Engineer: The target is small ribosomal subunit protein bS6: MVIYPPNLEEEELEAAKEKLKQTVTDNGGKLGEIKEMGKRRLAYEINNLREGIYQVVNFEAENPDVVNELDRVIKIDDRYVRHLIVNMTKDRKE

The starting antibody Fv, with heavy (HC) and light (LC) chains each numbered sequentially, is: VH: EVQLEQSGAELMKPGASVKISCKATGYTSPFDFIEWIKQRPGHSLEWIGEILPLLGEAYYNEKVKGKVTFTADASSNTAYMQLSSLTSEDSAVYYCARNGGYIEYWGQGTTLTVSS VL: DIELTQSPATLSVTPGDSVSLSCRASQSISRYLHWYQQKSHESPRLLIKYASTLLSGIPSRFSGSGSGTDFTLSINSVETEDFGVYFCQQGYSTPFTFGGGTKLDIK

Predicted complex (target, then binder):
């Protein structure tokens, strides 16, 4: 799950979404279903934001390289407000 | 294939509190929200708020003014809504619904009657 | 809050008629508009997601169109099972909101 700033221009938002997908595929991941969850109030204020655009990206990966690179890329880029990566199998406990 | 089962009808007195449960069965995404929706007789649907069960993070419609509290037990796939300080205005059918990008799966509804 | 205005409030028709139901948003909601049918004593049923995408199992006589602020649900050749109340709902931003409903009645 990834949260984007609510006030990104459309081009910048699409670029941030595309970078996320490219990071998955560049590191040996396979993209699955992508869910657009809409603009929602945050449970608490993050970076002076009270709203965010929520997206859920499903992907498959055989090793932690995709997860580690996603975590790194998202943390250094202010186009991503918050993220959470969940392992849907027994081998991923986060 | 997702099914949502709500707790049964409630008859309550003014000033009391009530807790409505919503149990999901079938496959669900951990990032799906549980929506809570009120429908008074002869009225439209009113969104009360939502909870993300994975994180226990809840957001409430400002119109409910501290009337409601959402909780979730992710291990049992059950969400709860507590209504406090009940009045006749709280008499309605309450739905839970699952949102994975759009609201598709609805519980059967829980009828709450607040009568003196 | 994003207000959704549905019209007409009631529509009386004979089975076999074709109808259109309107939903207007107070600001642009892109295509994040969903349509529900509710029959007496039942939970709402999702018919159309994202303005125009028909859900699996919904008869093809139902269709949706629009984006931005103006949306339409169309029913081609109404059947007796179609009578009930129709709601639009925006999923663009919280608080999510519903229209006041259009009651489809037998004439």
């Amino acid at each position: 799950m990834v949260i984007y700033p609510p006030n990104l221009e459309e081009e910048e938002l699409e670029a941030a979404k595309e970078k996320l997908k490219q990071t998955v595929t560049d590191n040996g991941g396979k993209l699955g279903e992508i869910k657009e969850m809409g603009k929602r109030r945050l449970a608490y204020e993050i970076n002076n934001l009270r709203e965010g655009i929520y997206q859920v990206v499903n992907f498959e990966a055989e090793n932690p390289d995709v997860v580690n690179e996603l975590d790194r890329v998202i943390k250094i880029d202010d186009r991503y407000v918050r993220h959470l990566i969940v392992n849907m199998t027994k081998d991923r406990k986060e | 294939e997702v099914q949502l089962e709500q707790s049964g009808a409630e008859l309550m007195k003014p000033g009391a509190s009530v807790k409505i449960s919503c149990k999901a069965t079938g496959y669900t995404s951990p990032f799906d929200f549980i929506e809570w929706i009120k429908q008074r007789p002869g009225h439209s649907l009113e969104w009360i708020g939502e909870i993300l069960p994975l994180l226990g993070e809840a957001y409430y419609n400002e119109k409910v003014k501290g009337k409601v509290t959402f909780t979730a037990d992710a291990s049992s796939n059950t969400a709860y809504m507590q209504l406090s300080s009940l009045t006749s205005e709280d008499s309605a059918v309450y739905y839970c619904a699952r949102n994975g990008g759009y609201i598709e799966y609805w519980g059967q509804g829980t009828t709450l009657t607040v009568s003196s | 809050d994003i207000e959704l205005t549905q019209s007409p409030a009631t529509l009386s028709v004979t089975p076999g008629d074709s109808v259109s139901l309107s939903c207007r948003a107070s600001q642009s909601i892109s295509r994040y508009l969903h349509w529900y049918q509710q029959k007496s004593h039942e939970s709402p049923r999702l018919l159309i997601k994202y303005a125009s995408t028909l859900l699996s199992g919904i008869p093809s006589r139902f269709s949706g169109s629009g984006s931005g602020t103006d949306f339409t649900l169309s029913i081609n050749s109404v059947e007796t099972e179609d009578f009930g109340v129709y709601f639009c709902q925006q999923g663009y931003s919280t608080p999510f909101t519903f229209g006041g409903g259009t009651k489809l009645d037998i004439k």

Analyst: Every structure and outcome here is a computed prediction, not a laboratory measurement.

Engineer: Is predicted binding gained or reduced with HC p.Leu52Tyr?

Analyst: Reduced. Leucine rests against target Met1, which tyrosine only grazes. HC Phe31 and Leu55 also lose target Leu84, and HC Asp32 loses its salt bridge to target Lys35, suggesting the larger ring displaces its neighbours.

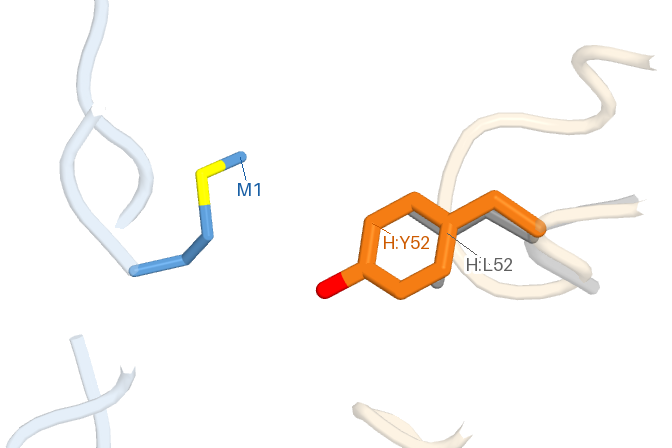
HC p.Leu52Tyr beside target Met1, with the old side chain gray, the new orange and the target blue. Each close-up shows one of several predicted models, with close polar atoms joined by dashes; the discussion ignores those that don't recur across predictions.

Engineer: How does HC p.Phe33Tyr/p.Gly100Leu compare with the starting design?

Analyst: It probably underperforms. The HC 33 ring keeps target Met37 and Arg40 but loses Tyr54, and HC Leu52 leaves target Met1. HC Leu100, like glycine, hardly reaches target Lys35 and Met37. Neither substitution can be blamed alone.

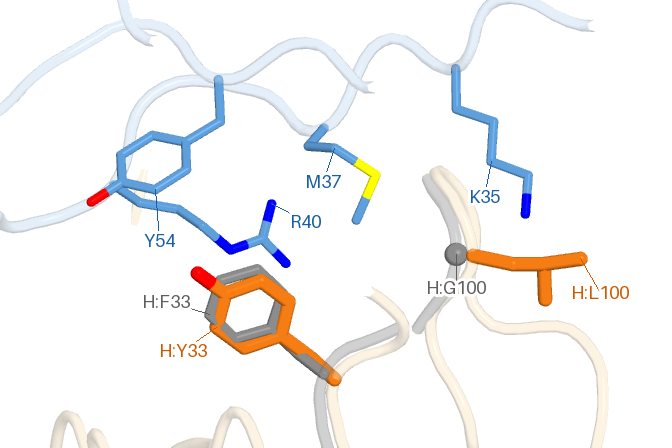
HC p.Phe33Tyr/p.Gly100Leu with target Lys35, Met37, Arg40 and Tyr54.

Engineer: Would you expect HC p.Glu35Asp to loosen the hold?

Analyst: No, the predicted hold is about the same. The shorter acid loses the salt bridge to target Arg40, but HC Asn99 gains a hydrogen bond to that arginine, perhaps compensating. The substitution is not kept.

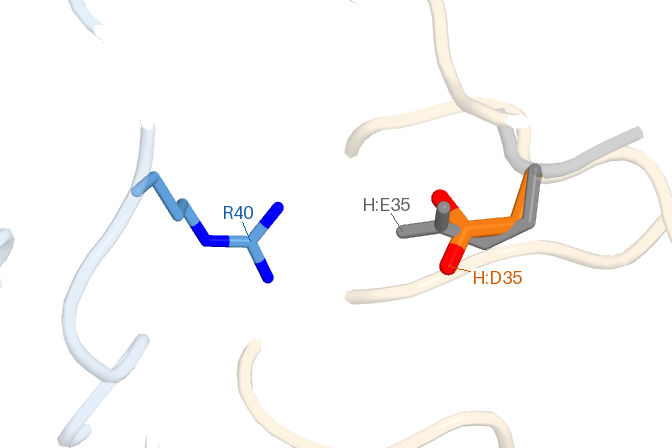
HC p.Glu35Asp with target Arg40.

Engineer: Does modelled binding rise or fall with HC p.Phe31His/LC p.Tyr50Phe?

Analyst: It falls. Histidine retains target Met1, Val56 and Val86 but loses Leu84, although HC Leu54 picks up target Val86. LC 50 loses its faint contact with target Glu36. A polar ring may suit the hydrophobic patch less well, but the substitutions are not separated.

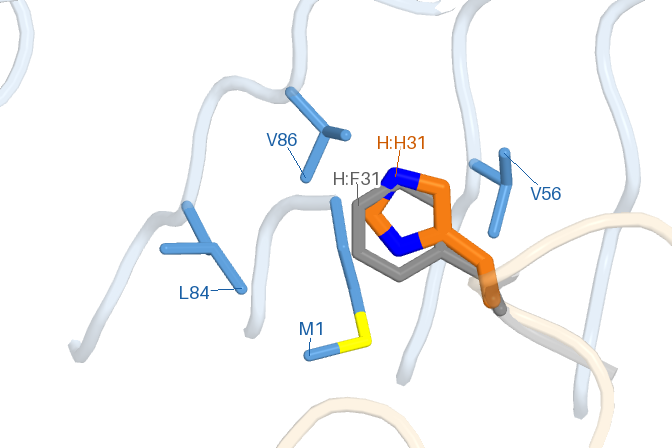
HC p.Phe31His with target Met1, Val56, Leu84 and Val86.

Engineer: Evaluate HC p.Tyr59Glu/p.Asn99Tyr against the best design so far.

Analyst: It probably matches the starting design, which stays. HC Glu59 adds a hydrogen bond to the target Arg41 backbone as LC Thr94 loses its own. HC Tyr99 sits more snugly against target Met37 and Arg40, but HC Arg98 approaches the likewise positive target Lys35. These effects may cancel.

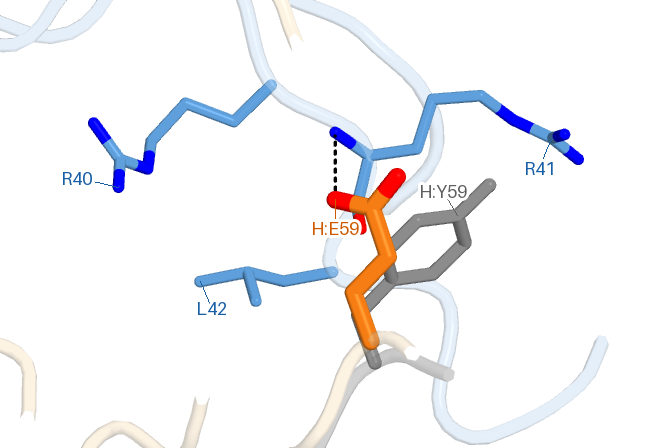
HC p.Tyr59Glu with target Arg40, Arg41 and Leu42.

Engineer: Would you expect a looser grip with HC p.Leu54Ile?

Analyst: No, it is predicted to stay much the same. Both similarly sized hydrophobic side chains lie against target Leu84. Leucine stays.

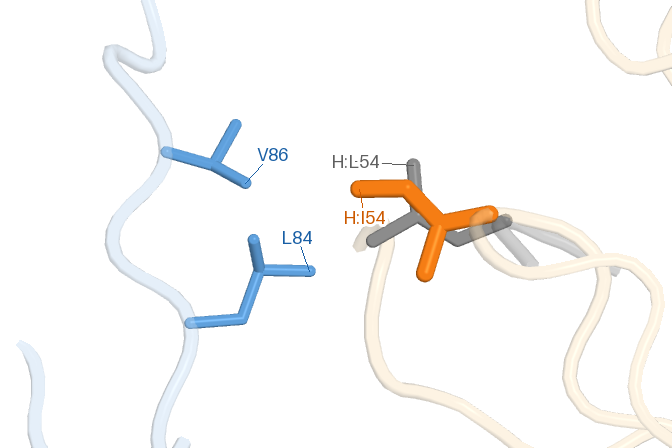
HC p.Leu54Ile with target Leu84 and Val86.

Engineer: Is predicted binding gained or reduced with HC p.Leu55Ser?

Analyst: Reduced. Small, polar serine gives up leucine's contact with target Leu84, and HC Leu52 loses target Met1. This patch seems to need nonpolar bulk.

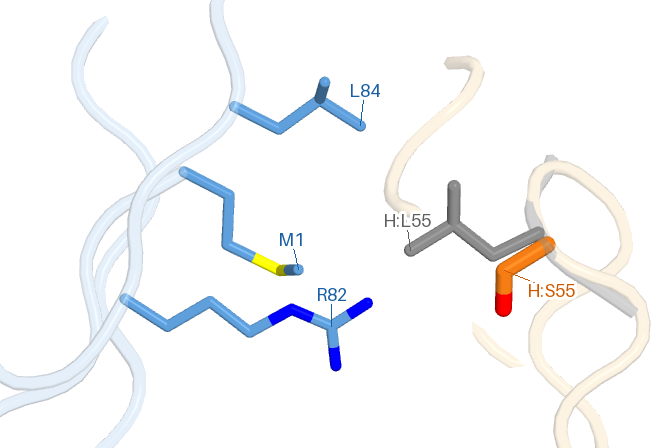
HC p.Leu55Ser with target Met1, Arg82 and Leu84.

Engineer: How does HC p.Glu50Val/p.Asn99Ile compare with the best design so far?

Analyst: It probably underperforms by a wide margin. The binder cannot be placed reliably, so its new contacts are unknown. Removing the salt bridge from HC Glu50 to target Arg40 is a plausible cause, though HC Ile99 may contribute.

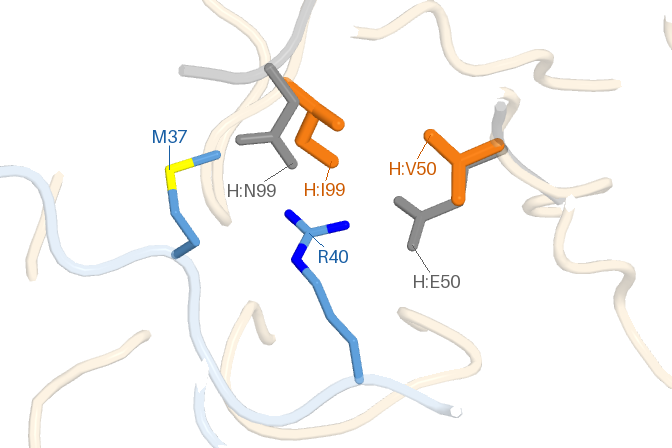
HC p.Glu50Val/p.Asn99Ile laid onto the earlier design's pose, with target Met37 and Arg40.

Engineer: Would you expect HC p.Asp32Pro to loosen the hold?

Analyst: Yes, it is predicted to loosen, and the binding geometry is uncertain. Proline cannot form aspartate's salt bridge to target Lys35 and might distort the loop. The starting design still leads.

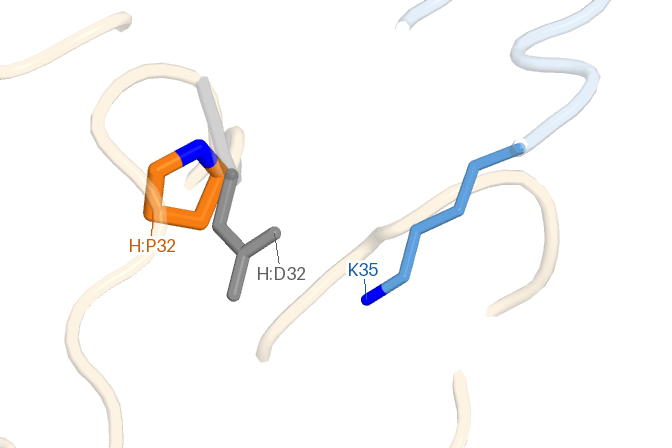
HC p.Asp32Pro with target Lys35.

Engineer: Is computed binding gained or reduced with HC p.Asn99Asp?

Analyst: Gained, making this the best design so far. Asparagine only brushes target Met37 and Arg40, whereas aspartate forms a salt bridge to that arginine alongside HC Glu35 and Glu50. It likely helps by adding complementary charge without extra bulk.

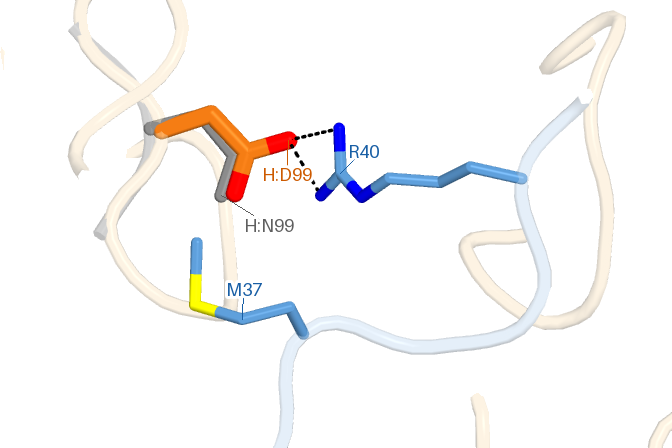
HC p.Asn99Asp with target Met37 and Arg40.

Engineer: Evaluate LC p.Tyr92Ala on that design.

Analyst: It probably performs about equally and is not kept. The hydrogen bond to target Lys39 runs between backbones, so alanine makes it too.

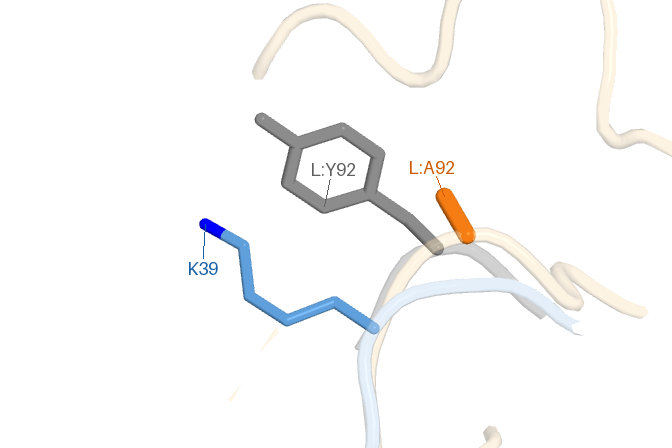
LC p.Tyr92Ala with target Lys39.

Engineer: Would you expect HC p.Tyr59Phe to weaken the grip?

Analyst: No, the predicted grip tightens, and the substitution carries forward. The ring's contact extends from target Arg41 to Leu42 and Ala43, perhaps because it settles closer without the hydroxyl. Elsewhere, LC Tyr32 gains target Glu36 while HC Leu54 loses target Leu84.

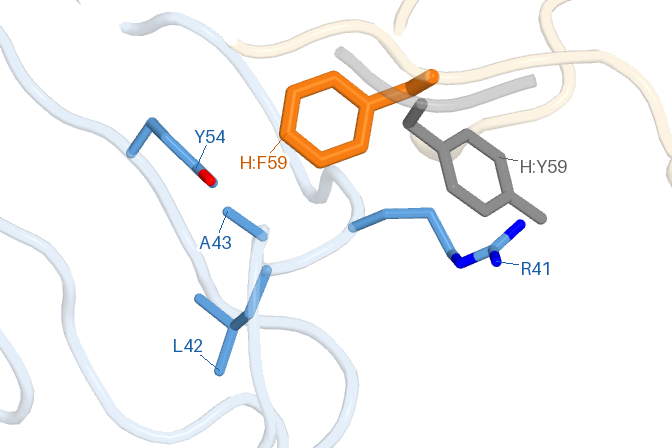
HC p.Tyr59Phe with target Arg41, Leu42, Ala43 and Tyr54.

Engineer: Does predicted binding rise or fall with HC p.Phe59Tyr/p.Asp99Ser?

Analyst: It falls sharply. Serine loses the salt bridge to target Arg40 and tyrosine loses target Ala43, although HC Leu54 regains target Leu84. Both earlier gains are removed together, so both substitutions probably contribute. HC Phe59 and Asp99 stay.

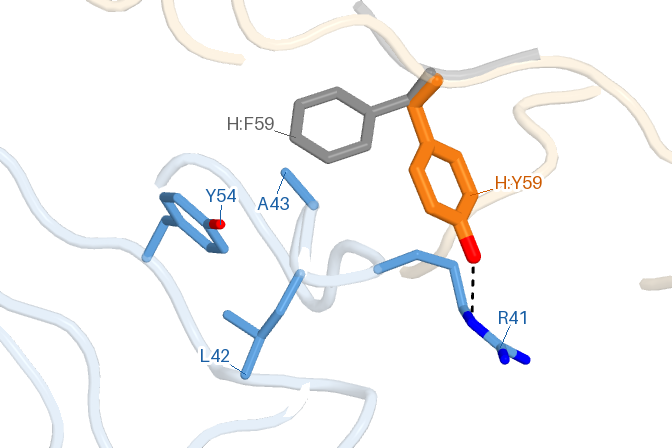
HC p.Phe59Tyr with target Arg41, Leu42, Ala43 and Tyr54.

Engineer: How does HC p.Gly100Ser compare with the best design so far?

Analyst: It probably matches it. Serine leans on target Lys35, which glycine scarcely reaches, and HC Glu50 adds packing against target Arg40. The extra contacts bring no evident benefit, and glycine stays.

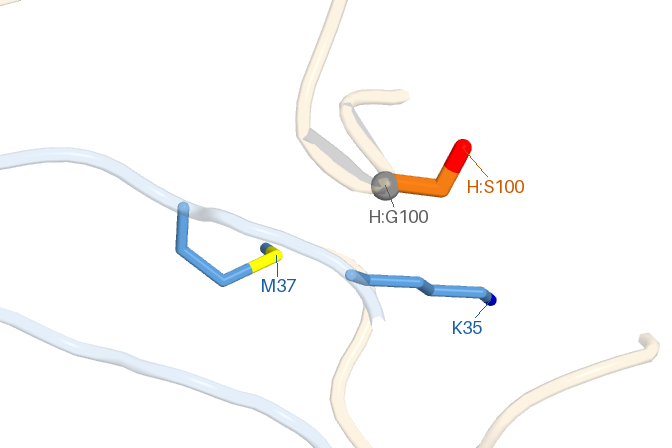
HC p.Gly100Ser with target Lys35 and Met37.

Engineer: Would you expect LC p.Tyr32Ser/p.Phe96Trp to loosen the hold?

Analyst: No, the modelled hold tightens, and both are kept. Serine gives up tyrosine's contact with target Glu36, while tryptophan, like phenylalanine, lies against target Arg40. Its larger, electron-rich ring may suit the positive charge better, but neither substitution is assessed alone.

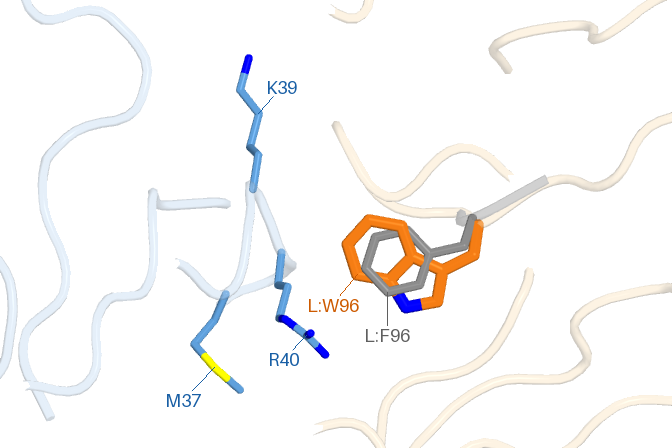
LC p.Phe96Trp with target Met37, Lys39 and Arg40.

Engineer: Which design is best overall?

Analyst: The one combining HC p.Tyr59Phe/p.Asn99Asp with LC p.Tyr32Ser/p.Phe96Trp. It is predicted to be far better than the start, with a confidently modelled interface: VH: EVQLEQSGAELMKPGASVKISCKATGYTSPFDFIEWIKQRPGHSLEWIGEILPLLGEAFYNEKVKGKVTFTADASSNTAYMQLSSLTSEDSAVYYCARDGGYIEYWGQGTTLTVSS VL: DIELTQSPATLSVTPGDSVSLSCRASQSISRSLHWYQQKSHESPRLLIKYASTLLSGIPSRFSGSGSGTDFTLSINSVETEDFGVYFCQQGYSTPWTFGGGTKLDIK

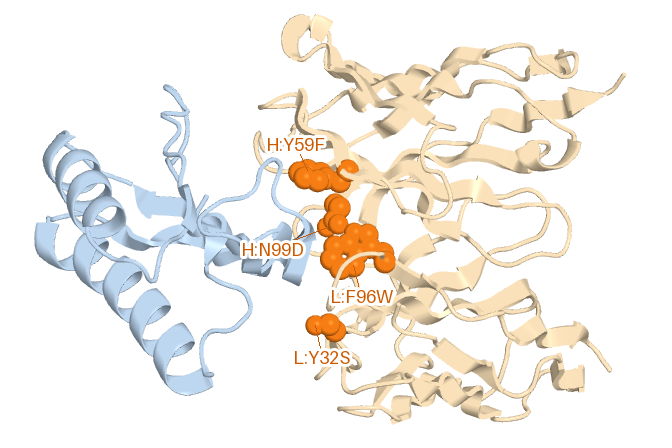
The final complex, with the target pale blue, the binder pale orange and the substituted side chains as orange spheres.

Engineer: What does this target want from a binder?

Analyst: The predictions favor surrounding target Arg40 with acids at HC 35, 50 and 99 and aromatic rings at HC 33 and LC 96. They also favor nonpolar cover for target Met1, Val56, Leu84 and Val86, supplied by HC Phe31, Leu52 and Leu55, and phenylalanine over tyrosine at HC 59, along target Arg41 to Ala43.

HC Asp32 and Glu57 form salt bridges to target Lys35 and Arg82 respectively, while LC 92 and 94 meet target Lys39 through their backbones. There appears to be room for alanine at LC 92, isoleucine at HC 54, serine at HC 100 and a shorter acid at HC 35.

The predictions argue against tyrosine at HC 52, serine at HC 55 and proline at HC 32. With less certainty, because the substitutions come paired, they also discourage more polar rings at HC 31 and 33 and removing the acids around target Arg40.